Scientist: The target is a histidine phosphatase family protein from Cyanobacteriota, possibly a single domain of it: MLDSPFLQGESMGQRIIYLVRHGHAAYADTEPKDRHGYLTEIGQQQAHLTAQRLAKLPIAAIHHSDLGRSLETARILAAPFPDLTPQPTPLLRECVPCLPTRGWFREISPERLQESKIQADQALTQFFRATETEADEQHDVLICHGNIIRYLVCCVLQVSPEAWDNTTMYNCGISEVLIKQTGEMRLISHNDTGHLPHAMRTFL

The starting binder is a nanobody, numbered sequentially rather than by an antibody scheme: QLQLVESGGGLVQAGGSLRLSCTASGSVAIIGWFRQGPGKEREFVAYISYGDDSTYYADSVKGRFTISRDNAKNTLYLQMNSLKSEDTAVYYCAAARDEEGGDLVWGKGTRVTVSS

Computed backbone of the complex, before any changes:
């Protein structure tokens, strides 16, 4: 009686999170909505290829930063999923949740740094959760930005947040995280660009 | 290639005001100002980040300097008020080509001299 089907072969619920950095963007002297970036032609192509990559997955939800460059990426990524409504959130906005070792963000104010950390930690709490039932497997897409993704990856790995500055992401790179029913988190991959031609590997 | 051209430097008396301009030849994610005084290392002054839609100032200029932009002209401004002799420097426009803000492109600089 030790080999009951209930003890063996029972599927445990899990969540798979696909963290997608927005496509290649530009900033223009256009409408106020465009001051938060818009996708270039290459950025639109990257987003289309990323949509094709995700189309075969049983995506249950799409969440995205409400900044223009992420909104445009989300619109394209959602095309294969006509029954899904992409959900904008300010929690996934670009931020600086930990001081970097170099560059402009070394000069961030203490107040903005604290706000960034609070925002990113709230995003972690809200999205990096076990499924509600043990029978469910859920696949969620989060479309956001380079800094917040790198911070969240450090949180998944339980390493010092300062290590975030030792990683990078391409536009439309995908980082994949498993959340077990116990709440345990595993990084499956970081910055996967196997769906992108080498010439489309950009940082902007 | 991204190019940055500064203008607006000059000679001004202490307590006076000056406005610097920086025109970028293309799109940037982060843009701002550094300065280098005589015999000193280059130091941060102020920047704008489109990524988080905010501005940042060095403590030494906070309350006296204002950074702003005109997206129609792809131009960054630095309004410098209540100038002190310590503000004498070559002012450099700098921009980050990547969203991470690490690789800077620099202008040639514009000289500001504050006389007592």
């Amino acid at each position: 009686m030790l080999d009951s089907p209930f003890l063996q072969g029972e599927s445990m619920g899990q969540r798979i999170i696909y963290l997608v950095r927005h496509g290649h963007a530009a900033y223009a002297d256009t409408e106020p909505k465009d001051r938060h970036g818009y996708l270039t032609e290459i950025g639109q192509q990257q987003a289309h290829l990323t949509a094709q990559r995700l189309a075969k997955l049983p995506i249950a939800a799409i969440h995205h930063s409400d900044l223009g460059r992420s909104l445009e990426t989300a619109r394209i990524l959602a095309a294969p999923f006509p029954d899904l409504t992409p959900q904008p959130t300010p929690l996934l906005r670009e931020c600086v949740p930990c001081l970097p070792t170099r560059g402009w963000f070394r000069e961030i104010s203490p107040e903005r740094l604290q706000e960034s950390k609070i925002q990113a930690d709230q995003a972690l709490t809200q999205f990096f959760r076990a499924t509600e039932t043990e029978a469910d497997e859920q696949h969620d897409v989060l479309i956001c930005h380079g800094n917040i993704i790198r911070y969240l990856v450090c949180c998944v790995l339980q390493v010092s947040p300062e290590a975030w500055d030792n990683t990078t992401m391409y536009n439309c790179g995908i980082s994949e995280v498993l959340i077990k029913q116990t709440g345990e988190m595993r990084l499956i991959s970081h910055n996967d660009t196997g769906h992108l031609p080498h010439a489309m590997r950009t940082f902007l | 290639q991204l190019q940055l051209v500064e203008s607006g430097g000059g000679l001004v008396q202490a307590g006076g005001s000056l406005r610097l301009s920086c025109t970028a030849s293309g799109s940037v994610a982060i843009i701002g100002w550094f300065r280098q005084g005589p015999g000193k290392e280059r130091e941060f002054v102020a920047y704008i980040s489109y990524g988080d839609d905010s501005t940042y100032y060095a403590d030494s200029v906070k309350g006296r300097f204002t950074i702003s932009r005109d997206n129609a002209k792809n131009t960054l401004y630095l309004q410098m008020n209540s100038l002190k002799s310590e503000d004498t420097a070559v002012y450099y426009c700098a921009a980050a080509r990547d969203e991470e803000g690490g690789d800077l492109v620099w202008g040639k600089g514009t000289r500001v001299t504050v006389s007592s």

Where does it sit?

Colleague: Every structure and outcome here is predicted, and none is measured. The site includes a largely basic pocket lined by target R21, H22, R69 and H145, and an aromatic patch at target W104 and F105. The binder's third loop, CDR3, puts E99 in the pocket, while binder I30, F34, F44, Y47, A94 and L104 gather around target W104. Its second loop, CDR2, reaches target Y27, R35, H36 and R112.

Scientist: What does D53→G in CDR2 do?

Colleague: It ranks far lower than the start. Binder D53 forms a salt bridge with target R35 and both hydrogen-bonds and packs with H36. Glycine has no side chain for either role and makes loops more flexible, which may explain why the variant has no reliable placement.

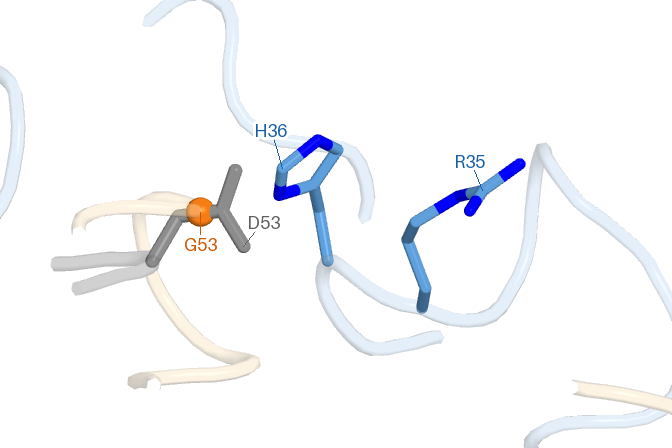
Binder D53→G is shown near target R35 and H36, with old side chains gray, new ones orange and target residues blue in the close-ups. Throughout, dashed lines are the polar contacts of just the one model drawn; a bond that most other predictions lack is treated as absent in the text.

Scientist: And G32→Q, just after CDR1, with S49→R and D52→N in CDR2?

Colleague: That trial is far inferior by the score. Binder G32 only grazes target W104, S49 has no lasting contact, and D52 pairs with target R112. The variant cannot be placed confidently. Crowding by the larger side chains or loss of the negative charge could be responsible.

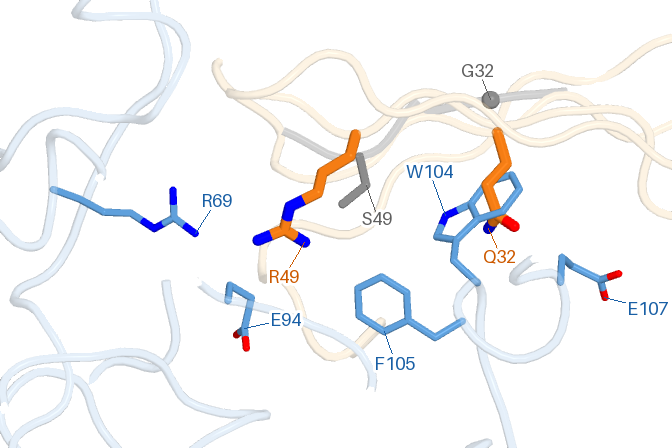
Binder S49→R and G32→Q are overlaid on the earlier pose, near target R69, E94, W104 and F105.

Scientist: How about one change in each loop: S27→W, Y50→G and E100→Q?

Colleague: Together they are predicted to be very harmful. Binder S27 brushes target A26 and Y27, Y50 rests on target Y27, and E100 lies against target R150 while hydrogen-bonding to T168. No dependable pose remains, perhaps because an aromatic contact and a charge suited to arginine disappear together.

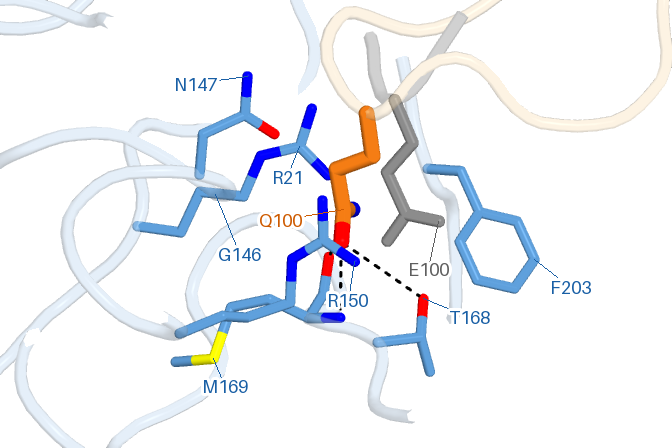
Binder E100→Q appears with target R150, T168 and F203.

Scientist: What about I30→L in CDR1, with D52→I and Y56→W in CDR2?

Colleague: The set is predicted to be harmless, ranking about level, so the start remains the running best. Binder L30 keeps the contacts with target W104 and F105. I52 trades the salt bridge for packing against target E94, C95 and F105, plus a backbone hydrogen bond to R112. W56 spreads from target R112 onto I108 and S109. However, binder G101 loses its backbone hydrogen bond with target W104, so gains and losses may cancel.

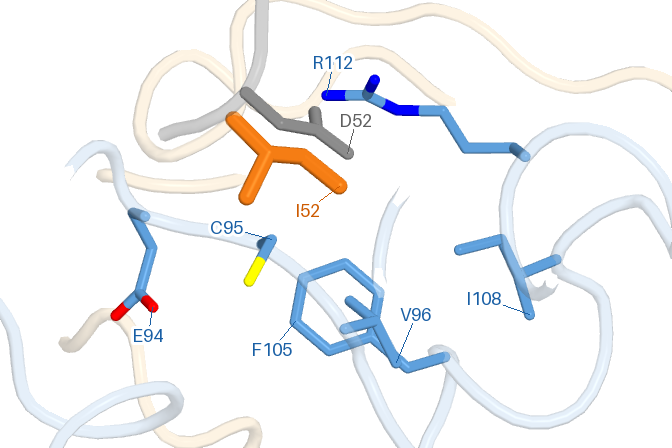
Binder D52→I is drawn among target E94, C95, F105 and R112.

Scientist: What happens with G102→T in CDR3?

Colleague: It ranks higher and becomes the running best. The glycine hardly reaches target G103, whereas threonine rests against target R102. Its branched side chain plausibly adds contact surface and steadies the loop. Elsewhere, binder S54 gains a hydrogen bond to target R112 as D52 loses its salt bridge, binder Y56 shifts from target R112 to S109, and binder R97 meets target L204.

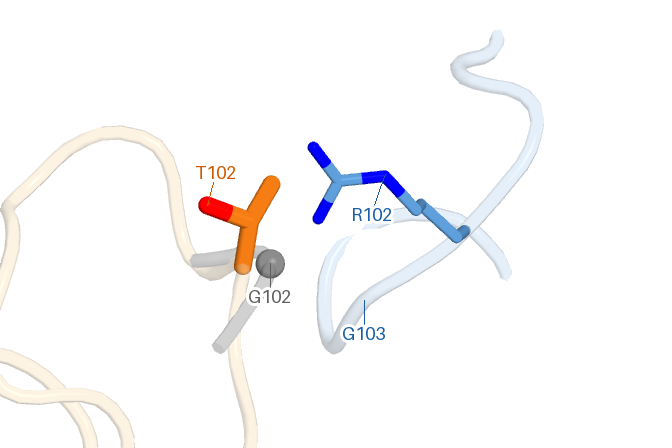
Binder G102→T is shown beside target R102 and G103.

Scientist: With T102 carried forward, what do D53→Y, D98→Y and G101→F do?

Colleague: They rank far lower. Binder D53 had engaged target R35 and H36, D98 had skimmed target L204, and G101 had bonded backbone to backbone with target W104. The placement is now uncertain. Three new rings may be hard to accommodate, and the salt bridge from position 53 is no longer possible.

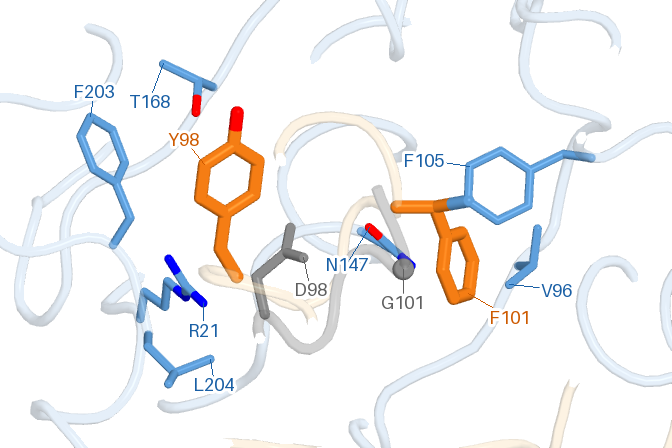
Binder G101→F and D98→Y appear with target F105, F203 and L204.

Scientist: And shortening the acid in the pocket, E99→D?

Colleague: That is inferior by the score. Aspartate keeps the salt bridges to target R21 and R69 and the hydrogen bond to H22, and still sits near the like charge of target E94. It loses glutamate's packing against H22 and its hydrogen bond to the target G146 backbone. Binder D52 regains its salt bridge, while the S54 and R97 contacts go. Reach appears to matter here as well as charge.

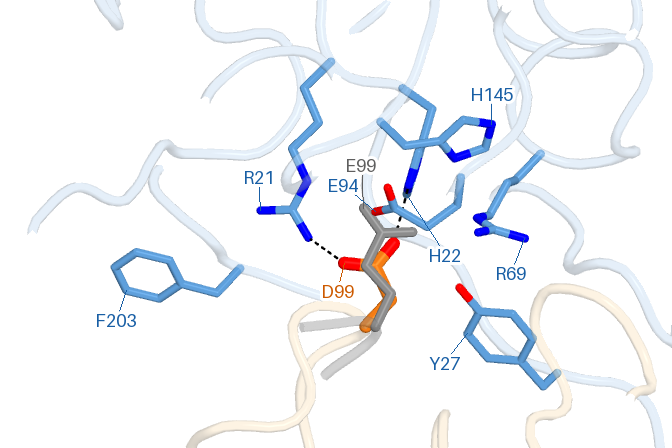
Binder E99→D is drawn with target R21, H22, R69 and E94.

Scientist: How does G101→I fare alone?

Colleague: It is predicted to be very harmful. Binder G101 brings its backbone close enough to hydrogen-bond with that of target W104, and with isoleucine no trustworthy pose emerges. Glycine fits tight spaces and allows unusual backbone angles, and this turn may need either property.

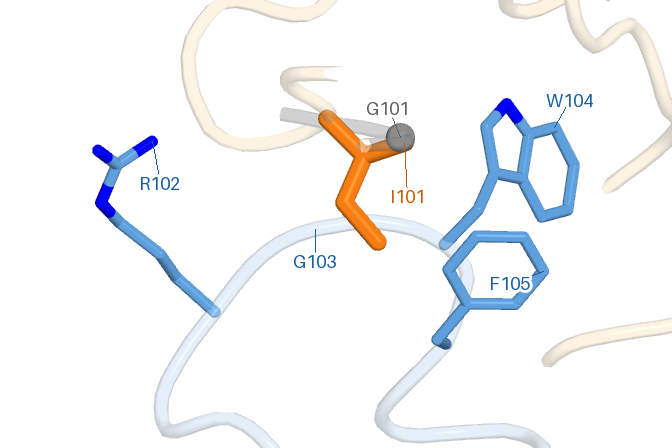
Binder G101→I is overlaid on the earlier pose beside target G103, W104 and F105.

Scientist: What of I30→Y, D52→S and L104→A?

Colleague: The combination ranks far below the running best. Binder I30 and L104 had both pressed against target W104, and D52 against target L67. The new contacts cannot be read reliably. Enlarging one side of the tryptophan's enclosure while trimming another could spoil the fit, though no change is isolated.

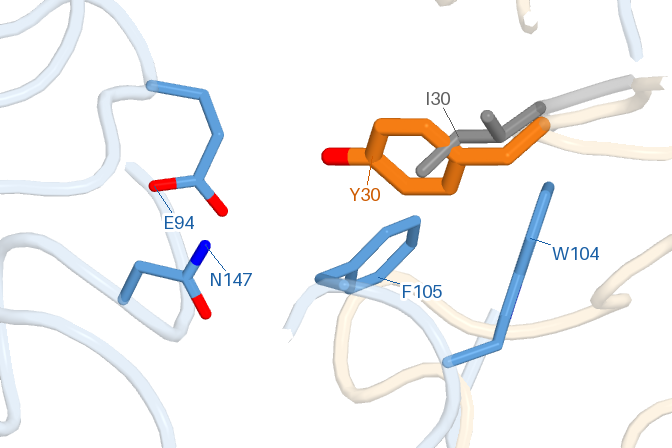
Binder I30→Y is shown near target W104 and F105.

Scientist: Suppose CDR3 takes A95→L, E99→S and T102→Q?

Colleague: By the score, that is far inferior. Binder A95 had lightly touched target W104, E99 had occupied the pocket, and T102 had leaned on target R102. The variant finds no convincing position. Serine cannot replace glutamate's salt bridges, which is a likely cost, but the other changes may contribute.

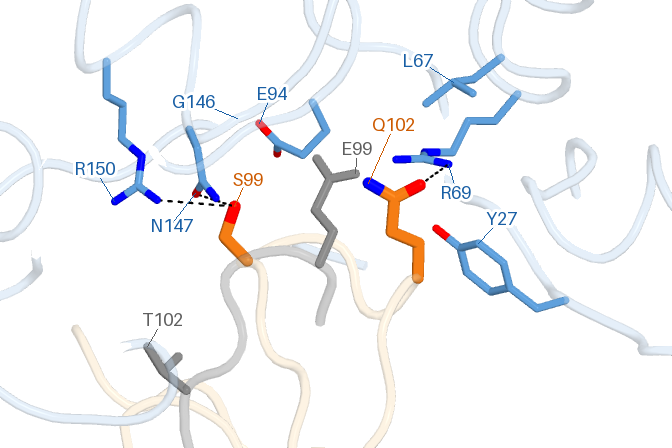
Binder E99→S and T102→Q appear with target R69, E94, G146 and R150.

Scientist: What does G101→L give?

Colleague: It ranks far lower. Where glycine had bonded to the target W104 backbone, leucine leaves the complex poorly defined. Leucine branches farther from the backbone than isoleucine, so the shared problem is probably bulk or lost flexibility.

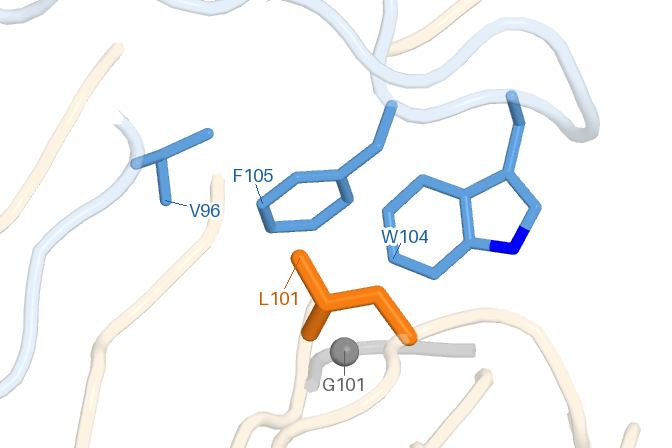
Binder G101→L is drawn near target V96, W104 and F105.

Scientist: And E99→L?

Colleague: This change is predicted to be strongly harmful. The binder adopts a different pose, in which L99 lies against target Y27 and makes a backbone hydrogen bond to target R106. The network with target R21, H22, R69 and G146 is gone, presumably because a hydrocarbon side chain offers neither charge nor hydrogen-bond acceptors.

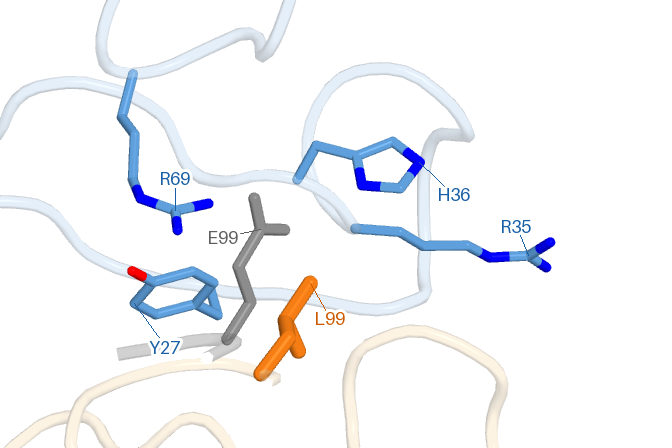
Binder E99→L is shown with target Y27, R35, H36 and R69, the old binder overlaid on the new pose.

Scientist: How about lengthening its neighbor, D98→E?

Colleague: It ranks far lower. Binder D98 makes only glancing contact with target L204, yet one extra methylene, with the charge unchanged, leaves no reliable pose. The contacts do not explain this result.

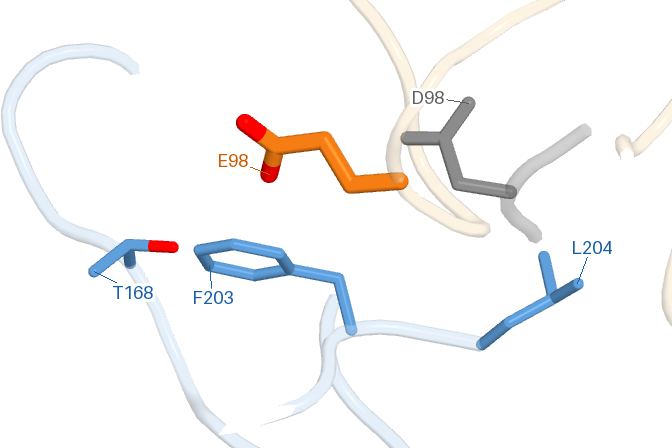
Binder D98→E appears beside target T168, F203 and L204.

Scientist: What comes of S27→I, Y50→F and G101→Y?

Colleague: The trial is far inferior by the score. Binder S27 had hydrogen-bonded to the target Y27 backbone, Y50 had covered target Y27 and A28, and G101 had bonded with target W104. The new arrangement is uncertain. The single changes at 101 make tyrosine there a suspect, although isoleucine also removes the serine hydroxyl.

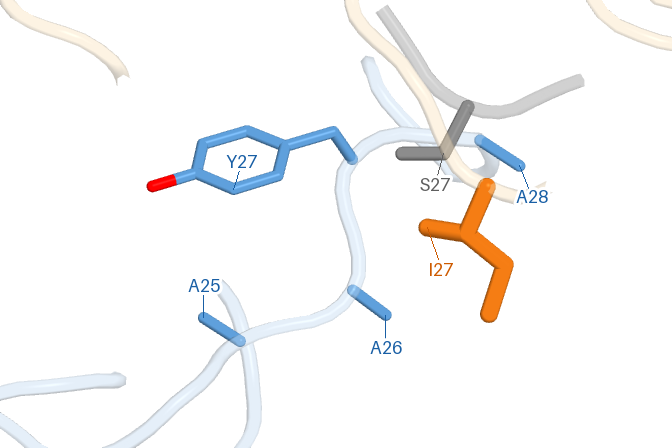
Binder S27→I is drawn near target A26, Y27 and A28.

Scientist: And S27→Y and Y50→Q, with A94→L at the base of CDR3?

Colleague: Those are predicted to be very harmful together. They alter both of those binder contacts with target Y27 and enlarge an alanine that sits against target W104. No clear pose results, possibly through lost aromatic packing at 50 or crowding at 27 or 94.

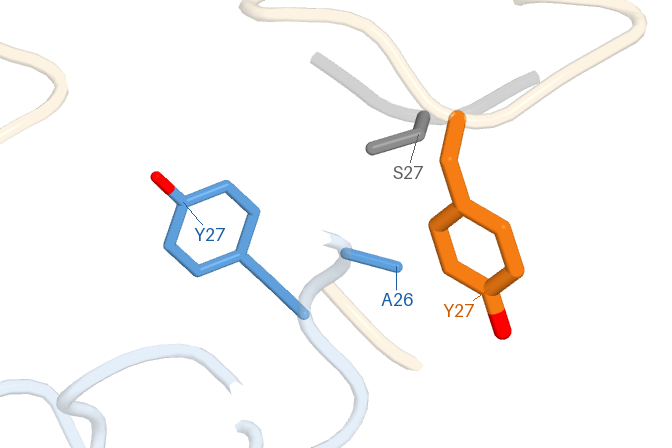
Binder S27→Y is shown beside target A26 and Y27.

Scientist: What about I31→L in CDR1, with S54→T and Y56→F in CDR2?

Colleague: They rank far lower, and the pose changes. Binder position 31 goes from grazing target W104 to resting on F105. T54 lacks serine's hydrogen bond to target R112 and has no steady partner. F56 merely brushes target R106, whereas tyrosine lay against E107 and S109. Chemically modest changes may together have loosened CDR2's hold.

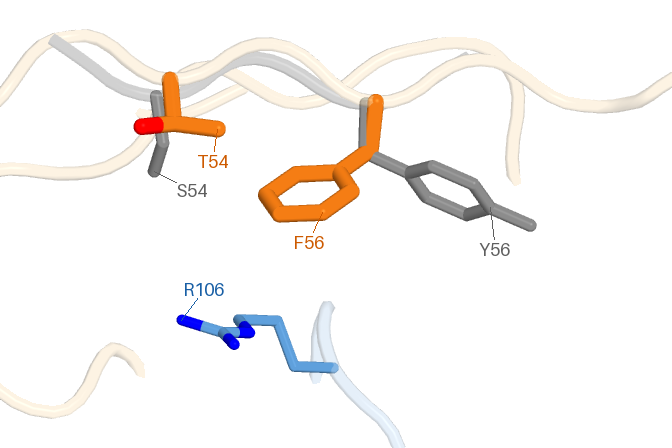
Binder Y56→F and S54→T appear with target R106, the old binder overlaid on the new pose.

Scientist: How do Y47→F and S49→N, at the start of CDR2, fare with D98→T?

Colleague: That design is superior by the score and becomes the running best. Binder F47 keeps the ring contacts with target W104 and F105, and N49 just reaches F105, where serine had no steady contact. T98 settles against target L204, which aspartate only skimmed. Target R112 now meets binder Y56 and the T55 backbone instead of S54, and Y56 leaves target S109. Less polar side chains at 47 and 98 may suit their hydrophobic neighbors, but no single change can take the credit.

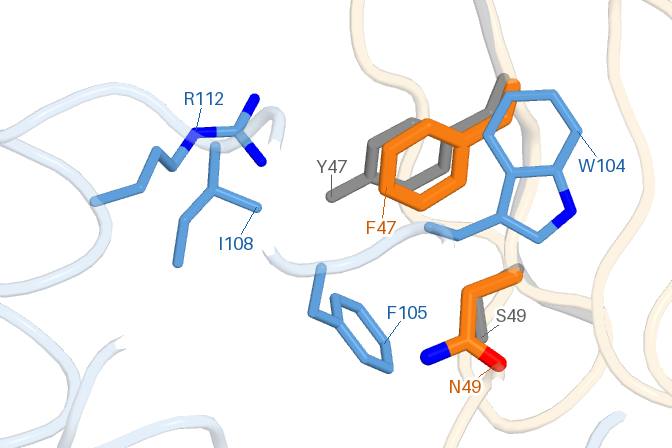
Binder Y47→F and S49→N are drawn with target W104, F105, I108 and R112.

Scientist: Which design is best overall?

Colleague: The one carrying Y47→F, S49→N, D98→T and G102→T. It ranks far higher than the start, and its predicted interface is moderately confident: QLQLVESGGGLVQAGGSLRLSCTASGSVAIIGWFRQGPGKEREFVAFINYGDDSTYYADSVKGRFTISRDNAKNTLYLQMNSLKSEDTAVYYCAAARTEEGTDLVWGKGTRVTVSS

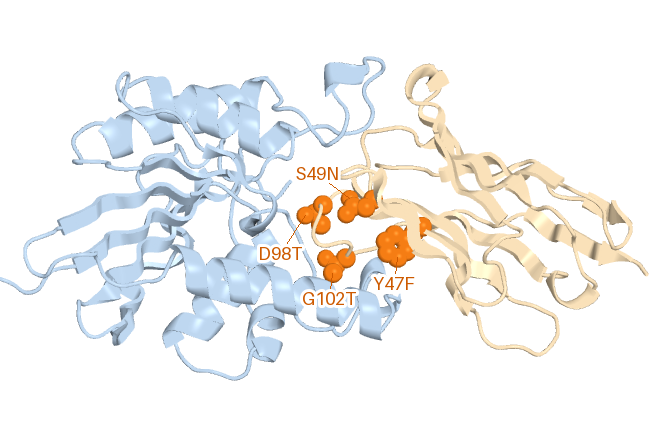
The whole final complex shows the target in pale blue and the binder in pale orange, with side chains that differ from the start as orange spheres.

Scientist: So what does this target want from a binder?

Colleague: The predictions favor glutamate at binder 99, charged to pair with target R21 and R69 and long enough to reach the G146 backbone. Beside it, binder E100 pairs with target R150. Around target W104, the best design keeps a hydrophobic enclosure of binder I30, F34, F44, F47, A94 and L104, with G101 supplying a backbone hydrogen bond.

At the edges, the predictions favor threonine over glycine at binder 102, against target R102, and aspartate over glycine at 53, by target H36. Binder S27 and Y50 meet target Y27, and an aromatic side chain at 56 covers target I108 and R112. Binder F47, N49 and T98 are supported only as a set.

They disfavor shortening the acid at binder 99 or making it hydrophobic, putting bulk at 101, stripping the side chain from 53, and placing glutamate at 98. Combinations that enlarge small binder residues beside target W104, namely G32, A94 or A95, also rank far lower, though the blame there cannot be assigned to one change.